How does a binder get a grip on a surface that is part greasy and part charged? That is the problem posed by our target, a DUF1858 domain-containing protein from an Elusimicrobiota bacterium. Across its helices and loops, hydrophobic side chains that favor burial sit beside polar ones that give up their water only at a cost.

Here is the target: MEEKIINPDWTLFEILEKYPQAENVLYSLGFAGVKNPVMKNTHARIMTLRKGCSHLGIEEKKVKEELEKAGFKISF

And here is the nanobody we start from: QVQLQESGGGLVQAGGSLRLSCVASGRSISELVMVWFRQAPGKERKFVAAILDEDTKYAESVKGRFTISRDNAKNTVHLQMNSLKPEDTAVYYCHSIIIETLDYYWGKGTQVTVSS

Predicted structure:
């Protein structure tokens, strides 16, 4: 049973605070700031996953697929 | 390349208000995360407020007193500071982060001094 639900309107900081194991998946999808300590304390605290997809041109379908492969659930 | 110019600092009595401005050039502020930091003498720079699109975030110490806003037509971000306290005394820095590249830039700072 899958119990790891990510809300796409959480900030990247909130996602990583709740699910640190999502860091590598998000990084590989193009969310480069999740591994940068400076950006974690500024950019990641205001950037939501949904907004990051829009601003960075990352497909929500791709994000959903990769997160689900890693054991998370997400609905955009 | 982003250049940032702060203005609006000064001396004000406790309880007063100031409005800081940060004019960006080189990129539209719609492509940037815009942030205010402050640095009190002898201390490290501390986060004050950030704006991205319609979303804002504030340090707990300024919530309810400070408001960050932007004017896209003038490529300017503002920090409205109300109910100022002596502990708000600091150099206030405008900081920007390019969303796509995560390159970042700092302004020169503007002094805010709140007398008791």
């Amino acid at each position: 049973m899958e119990e790891k639900i990510i809300n796409p309107d959480w900030t990247l900081f909130e996602i990583l605070e709740k699910y640190p194991q999502a860091e590598n998946v998000l990084y590989s999808l193009g969310f480069a700031g999740v591994k940068n300590p400076v950006m974690k304390n500024t950019h990641a605290r205001i950037m939501t996953l949904r907004k990051g997809c829009s601003h960075l041109g990352i497909e929500e379908k791709k994000v959903k697929e990769e997160l689900e492969k890693a054991g998370f659930k997400i609905s955009f | 390349q982003v250049q940032l110019q702060e203005s609006g600092g000064g001396l004000v009595q406790a309880g007063g208000s100031l409005r800081l401005s940060c004019v960006a050039s080189g990129r539209s502020i719609s492509e940037l995360v815009m942030v205010w930091f402050r640095q009190a003498p002898g201390k490290e720079r501390k986060f004050v407020a950030a704006i991205l699109d319609e979303d804002t975030k504030y340090a707990e110490s300024v919530k309810g007193r400070f408001t960050i806003s932007r004017d896209n037509a003038k490529n300017t971000v503002h920090l409205q500071m109300n109910s100022l306290k002596p502990e708000d005394t600091a150099v206030y820095y405008c900081h920007s982060i390019i969303i796509e590249t995560l390159d970042y830039y700092w302004g020169k700072g503007t002094q805010v001094t709140v007398s008791s």

Residues are numbered sequentially along each chain, without an antibody numbering scheme. Each step makes substitutions in the parent sequence, meaning the best design so far. All structures and effects on binding are computed estimates, and none has been tested by experiment.

## Step 1: Positions 51 and 55

We begin in the binder's CDR2 with I51Y/D55N, which is predicted to be deleterious. It adds an aromatic ring and removes a negative charge. Neither the starting design nor this variant can be placed reliably on the target, so contacts offer no explanation.

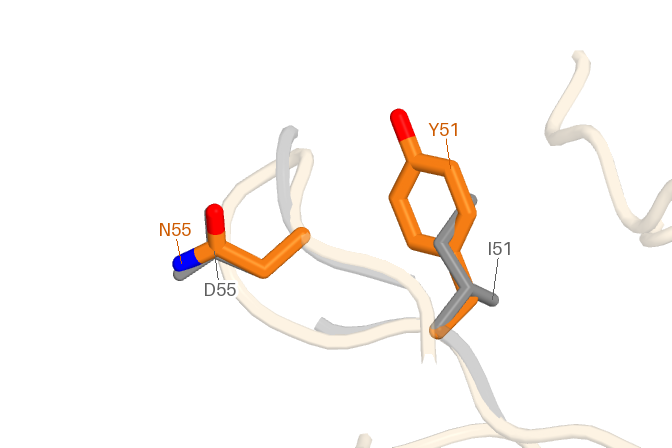
I51Y/D55N, with the old binder overlaid on the new pose, old side chains in gray and new in orange; target residues, blue in the close-ups, are too distant to appear here. Dashes in these pictures mark polar contacts in a single prediction; some don't hold up in repeat predictions, and the text doesn't count them.

## Step 2: Two tryptophans

L52W/I99W puts large rings into CDR2 and CDR3, and the predicted effect is deleterious. Tryptophan can bury plenty of surface, but the way the two proteins meet remains uncertain. We keep the starting design.

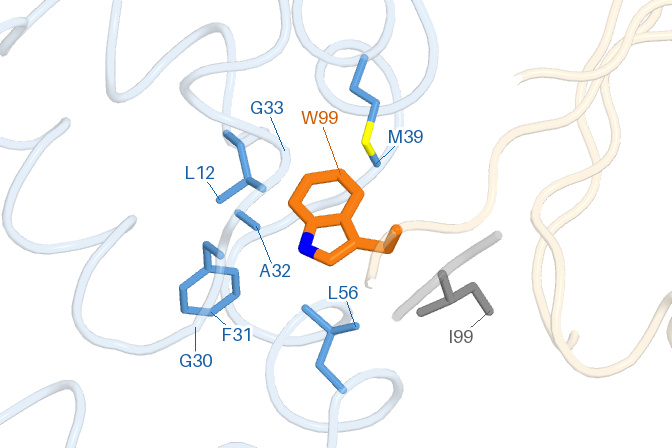
I99W near target F31, A32, M39 and L56, with the old binder overlaid on the new pose.

## Step 3: Positions 33 and 97

Next comes V33T/I97A, in CDR1 and CDR3, predicted to be neutral. This time we have an interface to inspect. Binder T33 rests against target H43 and hydrogen-bonds to it, while binder A97 touches target M39 and H43 and makes a backbone hydrogen bond to that histidine. These contacts bring no clear advantage, and neither substitution is retained.

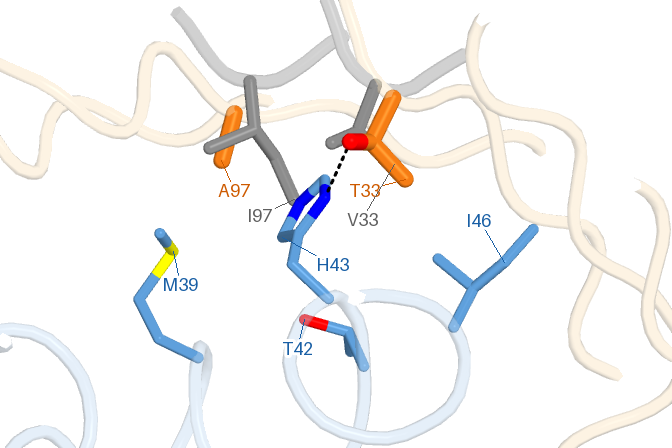
V33T/I97A with target M39, T42, H43 and I46.

## Step 4: Two substitutions in each of two loops

A50F/K57I/I99N/L102M, spread over CDR2 and CDR3, is predicted to be deleterious. CDR2 becomes greasier and loses a positive charge, while CDR3 gains an amide. Without a dependable model of the complex, we cannot say which change matters.

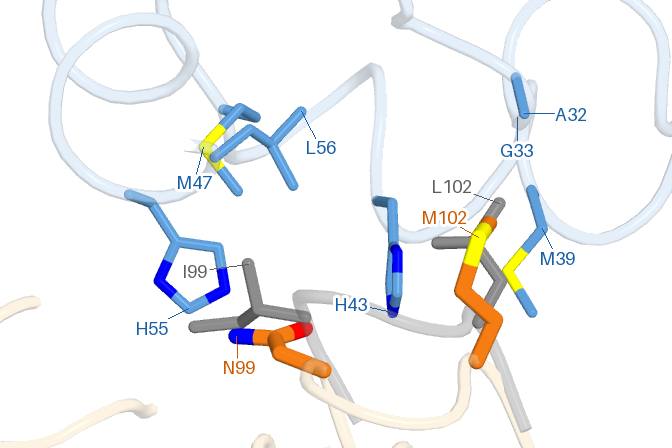
I99N/L102M beside target A32, M39, H43, M47 and H55.

## Step 5: An isomer and an amide

What about L52I/I99Q? The pair is predicted to be deleterious. One substitution moves a side-chain branch in CDR2 and the other makes CDR3 more polar, but no trustworthy binding geometry emerges to explain the result.

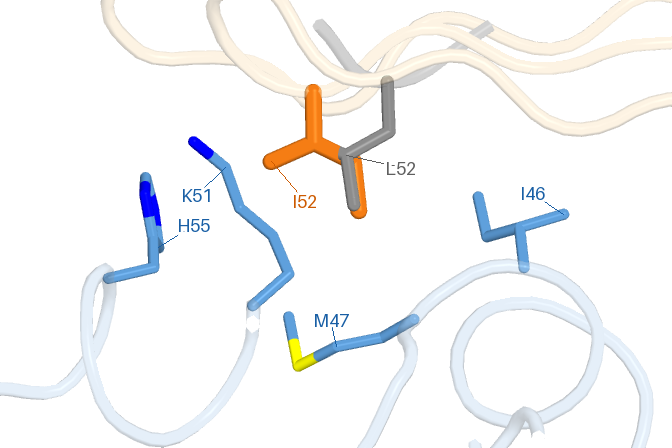
L52I with target I46, M47, K51 and H55.

## Step 6: Tryptophan and proline

At the same two positions, L52W/I99P has a deleterious predicted effect. Tryptophan adds bulk, and proline restricts the backbone. Either could be unwelcome, though with the binder's placement unresolved that is conjecture.

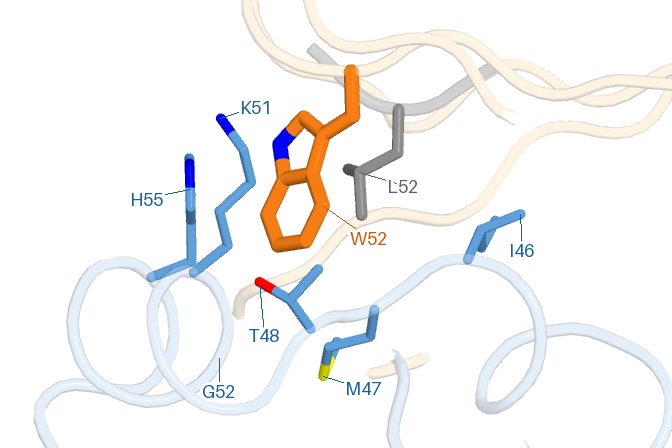
L52W among target I46, M47, T48, K51 and H55.

## Step 7: Polar residues in CDR2

I51S/D53N/D55N/T56D is predicted to be deleterious. The loop trades a hydrophobic residue for serine, loses two acids and gains another farther along. There are again no reliable contacts to interpret.

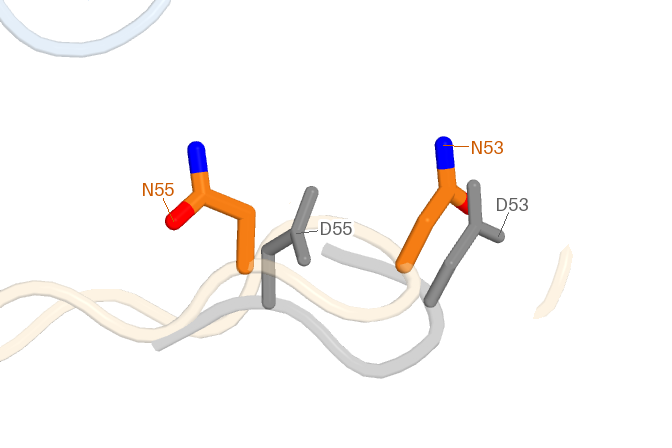
D53N/D55N, with the old binder overlaid on the new pose and no target residue near enough to draw.

## Step 8: Side-chain size in CDR2 and CDR3

For D53E/E54G/I97S/Y104M, the prediction is neutral. In CDR2, one acid lengthens and its neighbor disappears; in CDR3, two bulky residues give way to serine and methionine. The binding mode stays unsettled, and we cannot tell whether the individual effects are small or cancel out. The parent sequence stands.

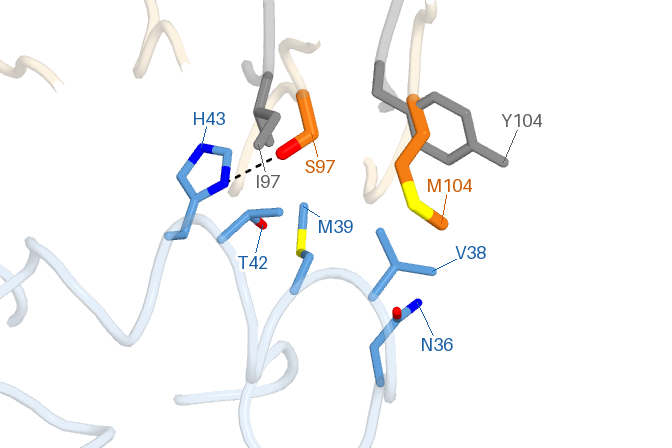
I97S/Y104M with target N36, V38, M39, T42 and H43.

## Step 9: Three aromatics and an amide

D53Q/T56W/I99F/E100Y, again in CDR2 and CDR3, is predicted to be deleterious. Two negative charges go and three rings arrive, yet all that hydrophobic surface yields no well-defined complex.

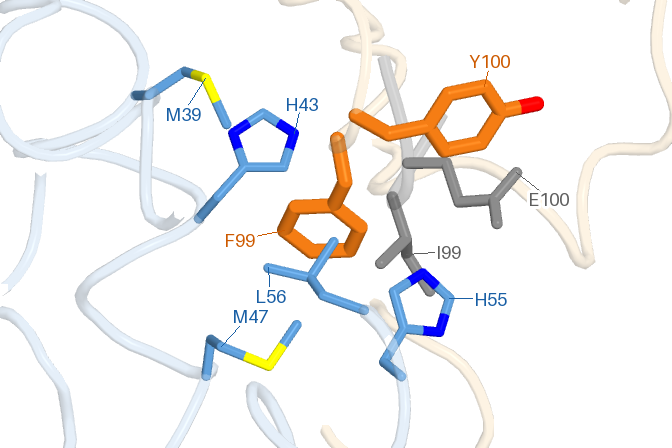
I99F/E100Y near target M39, H43, M47, H55 and L56.

## Step 10: Redistributing charge in CDR2

With I51T/D53M/D55S/T56D, the expected effect is deleterious. As in step 7, binder D53 and D55 are replaced and an acid appears at 56, and the structure is too uncertain to supply a reason. Our parent sequence is still the starting design.

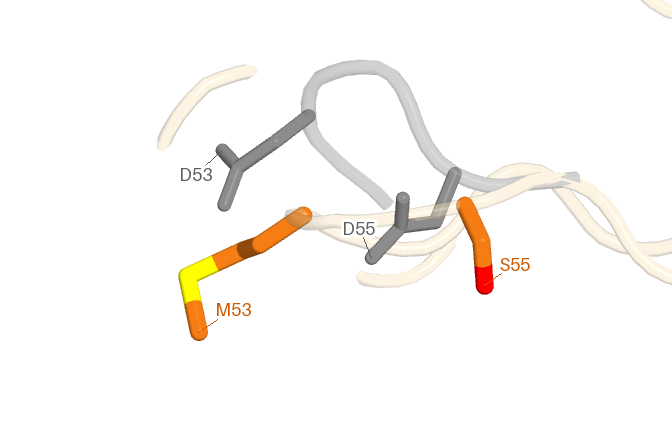
D53M/D55S, with the old binder overlaid on the new pose and no target residue within drawing distance.

## Step 11: Positions 33 and 100

V33I/E100R, in CDR1 and CDR3, is predicted to be beneficial. Where the parent sequence has no settled orientation, binder I33 now lies against target H43 and I46, and binder R100 hydrogen-bonds to the backbone of target H55.

Isoleucine's extra carbon may improve the fit against that helical surface, while arginine offers long-reaching hydrogen-bond donors that glutamate lacks. Because they arrive together, we cannot credit either alone. Both go into the new parent sequence.

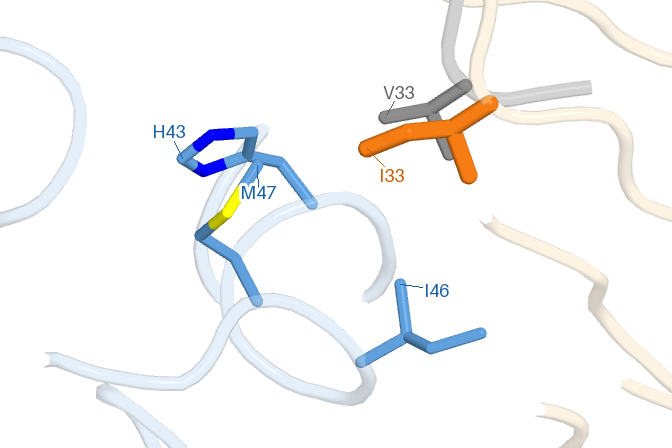
V33I with target H43, I46 and M47.

## Step 12: Replacing two isoleucines

I33W/I99D, in those same loops, is predicted to be strongly deleterious. Beforehand, binder I33 contacts target H43 and I46, and binder I99 contacts target M47 and H55. Afterward, the binder can no longer be placed with confidence. Tryptophan may be too large for its space, or aspartate too costly to bury beside methionine. Both isoleucines stay.

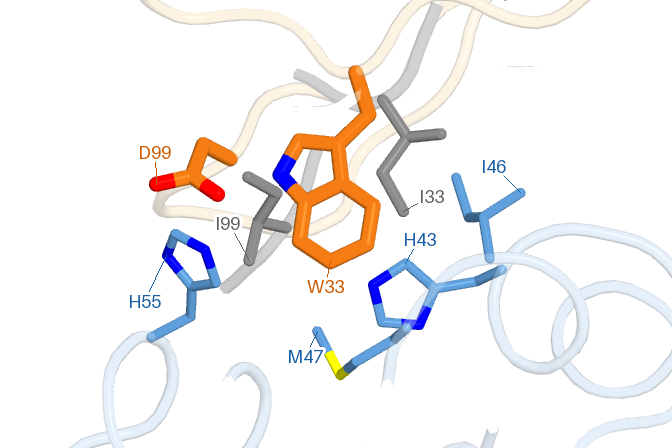
I33W/I99D beside target H43, I46, M47 and H55.

## Step 13: Positions 53, 57, 97 and 102

Now take D53E/K57R/I97T/L102F, whose predicted effect is strongly beneficial. In CDR2, E53 preserves the aspartate's salt bridge to target K51 and hydrogen bond to target H55. Binder K57 only grazes target R45 and I46, whereas R57 lies against target T11, E14 and I46, forms a salt bridge with E14 and hydrogen-bonds to the backbone of target D9. Arginine's broad guanidinium group is well suited to engaging several partners.

In CDR3, the smaller T97 keeps contact with target M39 but lets go of H43. Binder F102 retains leucine's contacts with both and extends to target A32 and G33, whose minimal side chains plausibly leave room for a flat ring.

Elsewhere, binder V35 in CDR1 gains contact with target T42, and framework residues F37 and F47 with target N41 and R45, respectively. The gain may therefore reflect a better fit across the whole face. No substitution is isolated, and all four are carried forward.

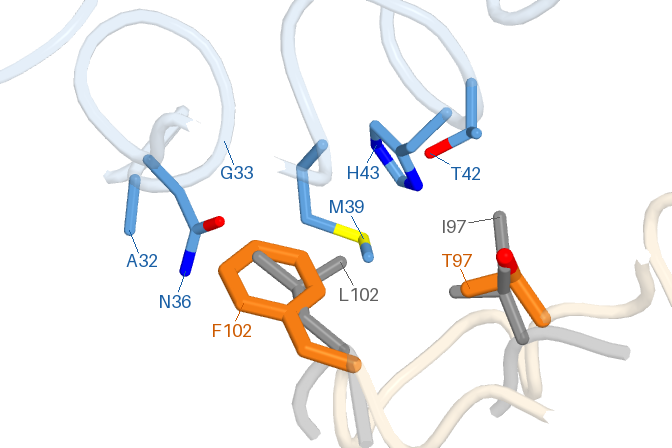
I97T/L102F with target A32, G33, M39, T42 and H43.

## Step 14: Glutamate and glycine in CDR3

R100E/F102G is predicted to be deleterious. Binder R100 hydrogen-bonds to the target's H55 backbone and leans on its L56; glutamate holds no lasting contact. Glycine at 102 gives up the ring's contacts and merely brushes target M39, from which binder Y104 also separates. Both the lost hydrogen bond and the lost packing could contribute, and we keep the parent sequence.

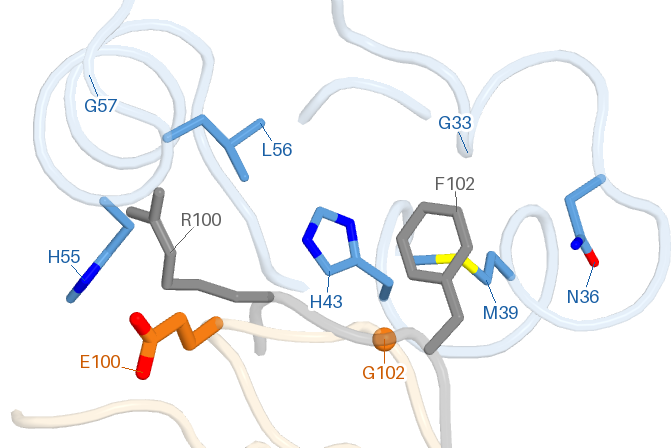
R100E/F102G near target G33, M39, H43, H55 and L56.

## Step 15: Three charged residues and a ring

For E54Q/R57H/R100I/F102T, the prediction is strongly deleterious. In CDR2, Q54 loses the salt bridge to target K51, and H57 exchanges arginine's whole network for contact with target R45. In CDR3, I100 loses the hydrogen bond and only skims target H55 and L56, while T102 scarcely reaches target A32 and M39.

Step 14 also disrupts positions 100 and 102 but costs less. That suggests the CDR2 contacts matter, although the replacements differ. None of these substitutions is kept.

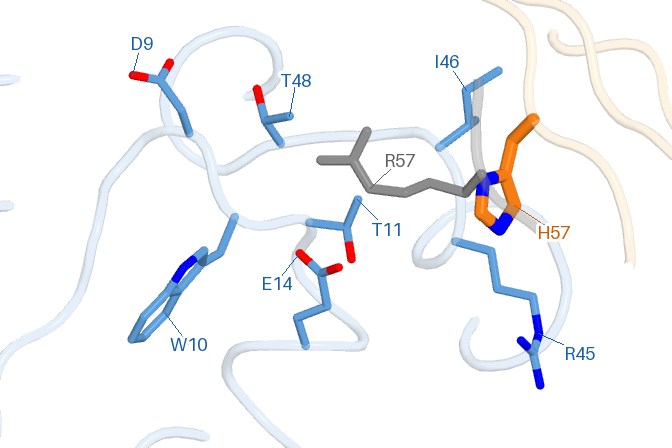
R57H with target D9, T11, E14, R45 and I46.

## Step 16: Tryptophans at 51 and 104

I51W/Y104W, in CDR2 and CDR3, is predicted to be strongly deleterious. Binder position 51 hardly meets target I46 with either side chain. Binder Y104 rests on target V38 and M39, while W104 retains only V38. So modest a change in contacts does not readily explain so large a penalty. The added bulk might strain the binder itself, and the parent sequence is unchanged.

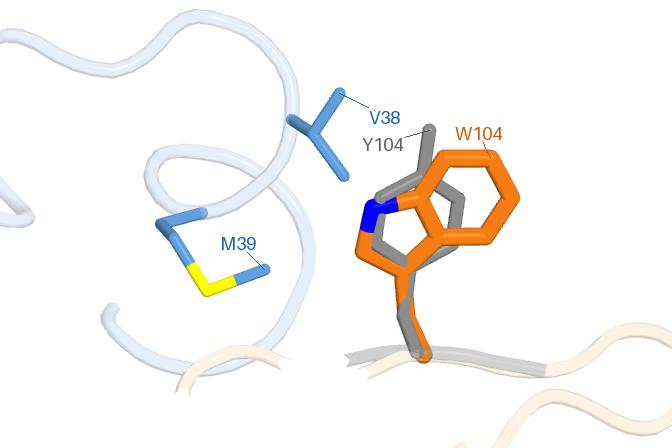
Y104W beside target V38 and M39.

## Step 17: Two acids in CDR2

E53Q/D55S has a strongly deleterious predicted effect. Both binder acids form salt bridges with target K51 in the parent sequence, and both bridges vanish. Binder Q53 also loses the hydrogen bond to target H55, though S55 hydrogen-bonds to target K51 and touches I46.

The disturbance spreads: binder E54 loses its own bridge to K51, and binder R57 loses its hydrogen bond to target D9 and its packing against E14. A new contact between binder F102 and target L56 does not compensate. The likely reading is that these acids together hold the loop against the lysine, and we retain them.

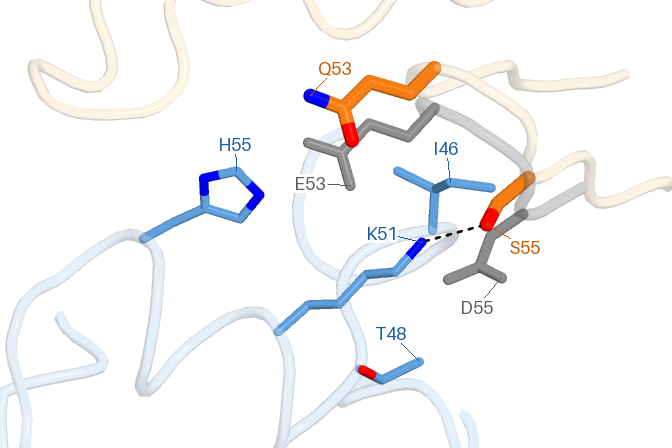
E53Q/D55S with target I46, T48, K51 and H55.

## What this target asks of a binder

The best design overall comes from step 13. It carries V33I/D53E/K57R/I97T/E100R/L102F, a combination predicted to be strongly beneficial relative to the start, and its interface is modeled with confidence.

Its sequence is: QVQLQESGGGLVQAGGSLRLSCVASGRSISELIMVWFRQAPGKERKFVAAILEEDTRYAESVKGRFTISRDNAKNTVHLQMNSLKPEDTAVYYCHSTIIRTFDYYWGKGTQVTVSS

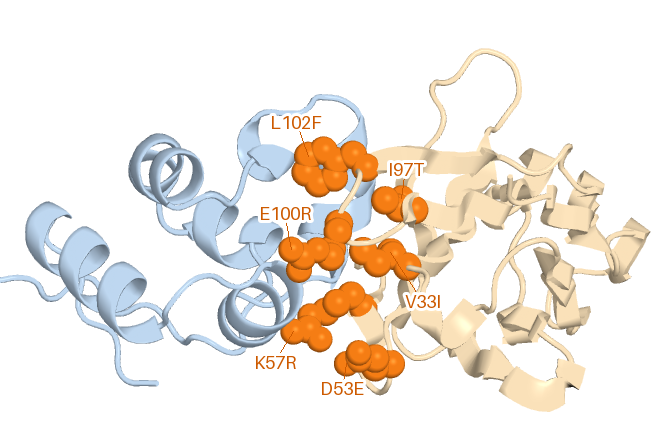
The final complex, with the target in pale blue, the binder in pale orange and side chains that differ from the start as orange spheres.

The predictions favor a binder that pairs well-fitted packing with complementary charge. For packing, that means moderately sized aliphatic side chains: binder I33 against target H43 and I46, L52 against target I46 and M47, and I99 against target H55. Binder aromatics F102 and Y104, with the smaller T97, cover the patch around target M39. Binder V35, F37, F47, A50 and H95 complete the contact with target N41, T42, R45 and I46.

For polar contacts, the models favor acids at binder positions 53, 54 and 55 around target K51. They also favor arginine at 57, reaching target E14 and the D9 backbone, and at 100, reaching the target's H55 backbone.

They disfavor neutralizing the acidic cluster, shortening those arginines, shrinking F102, replacing I99, or putting tryptophan at binder positions 33, 51, 52 or 104. Every step changes several residues at once, so each of these preferences is an inference from combinations.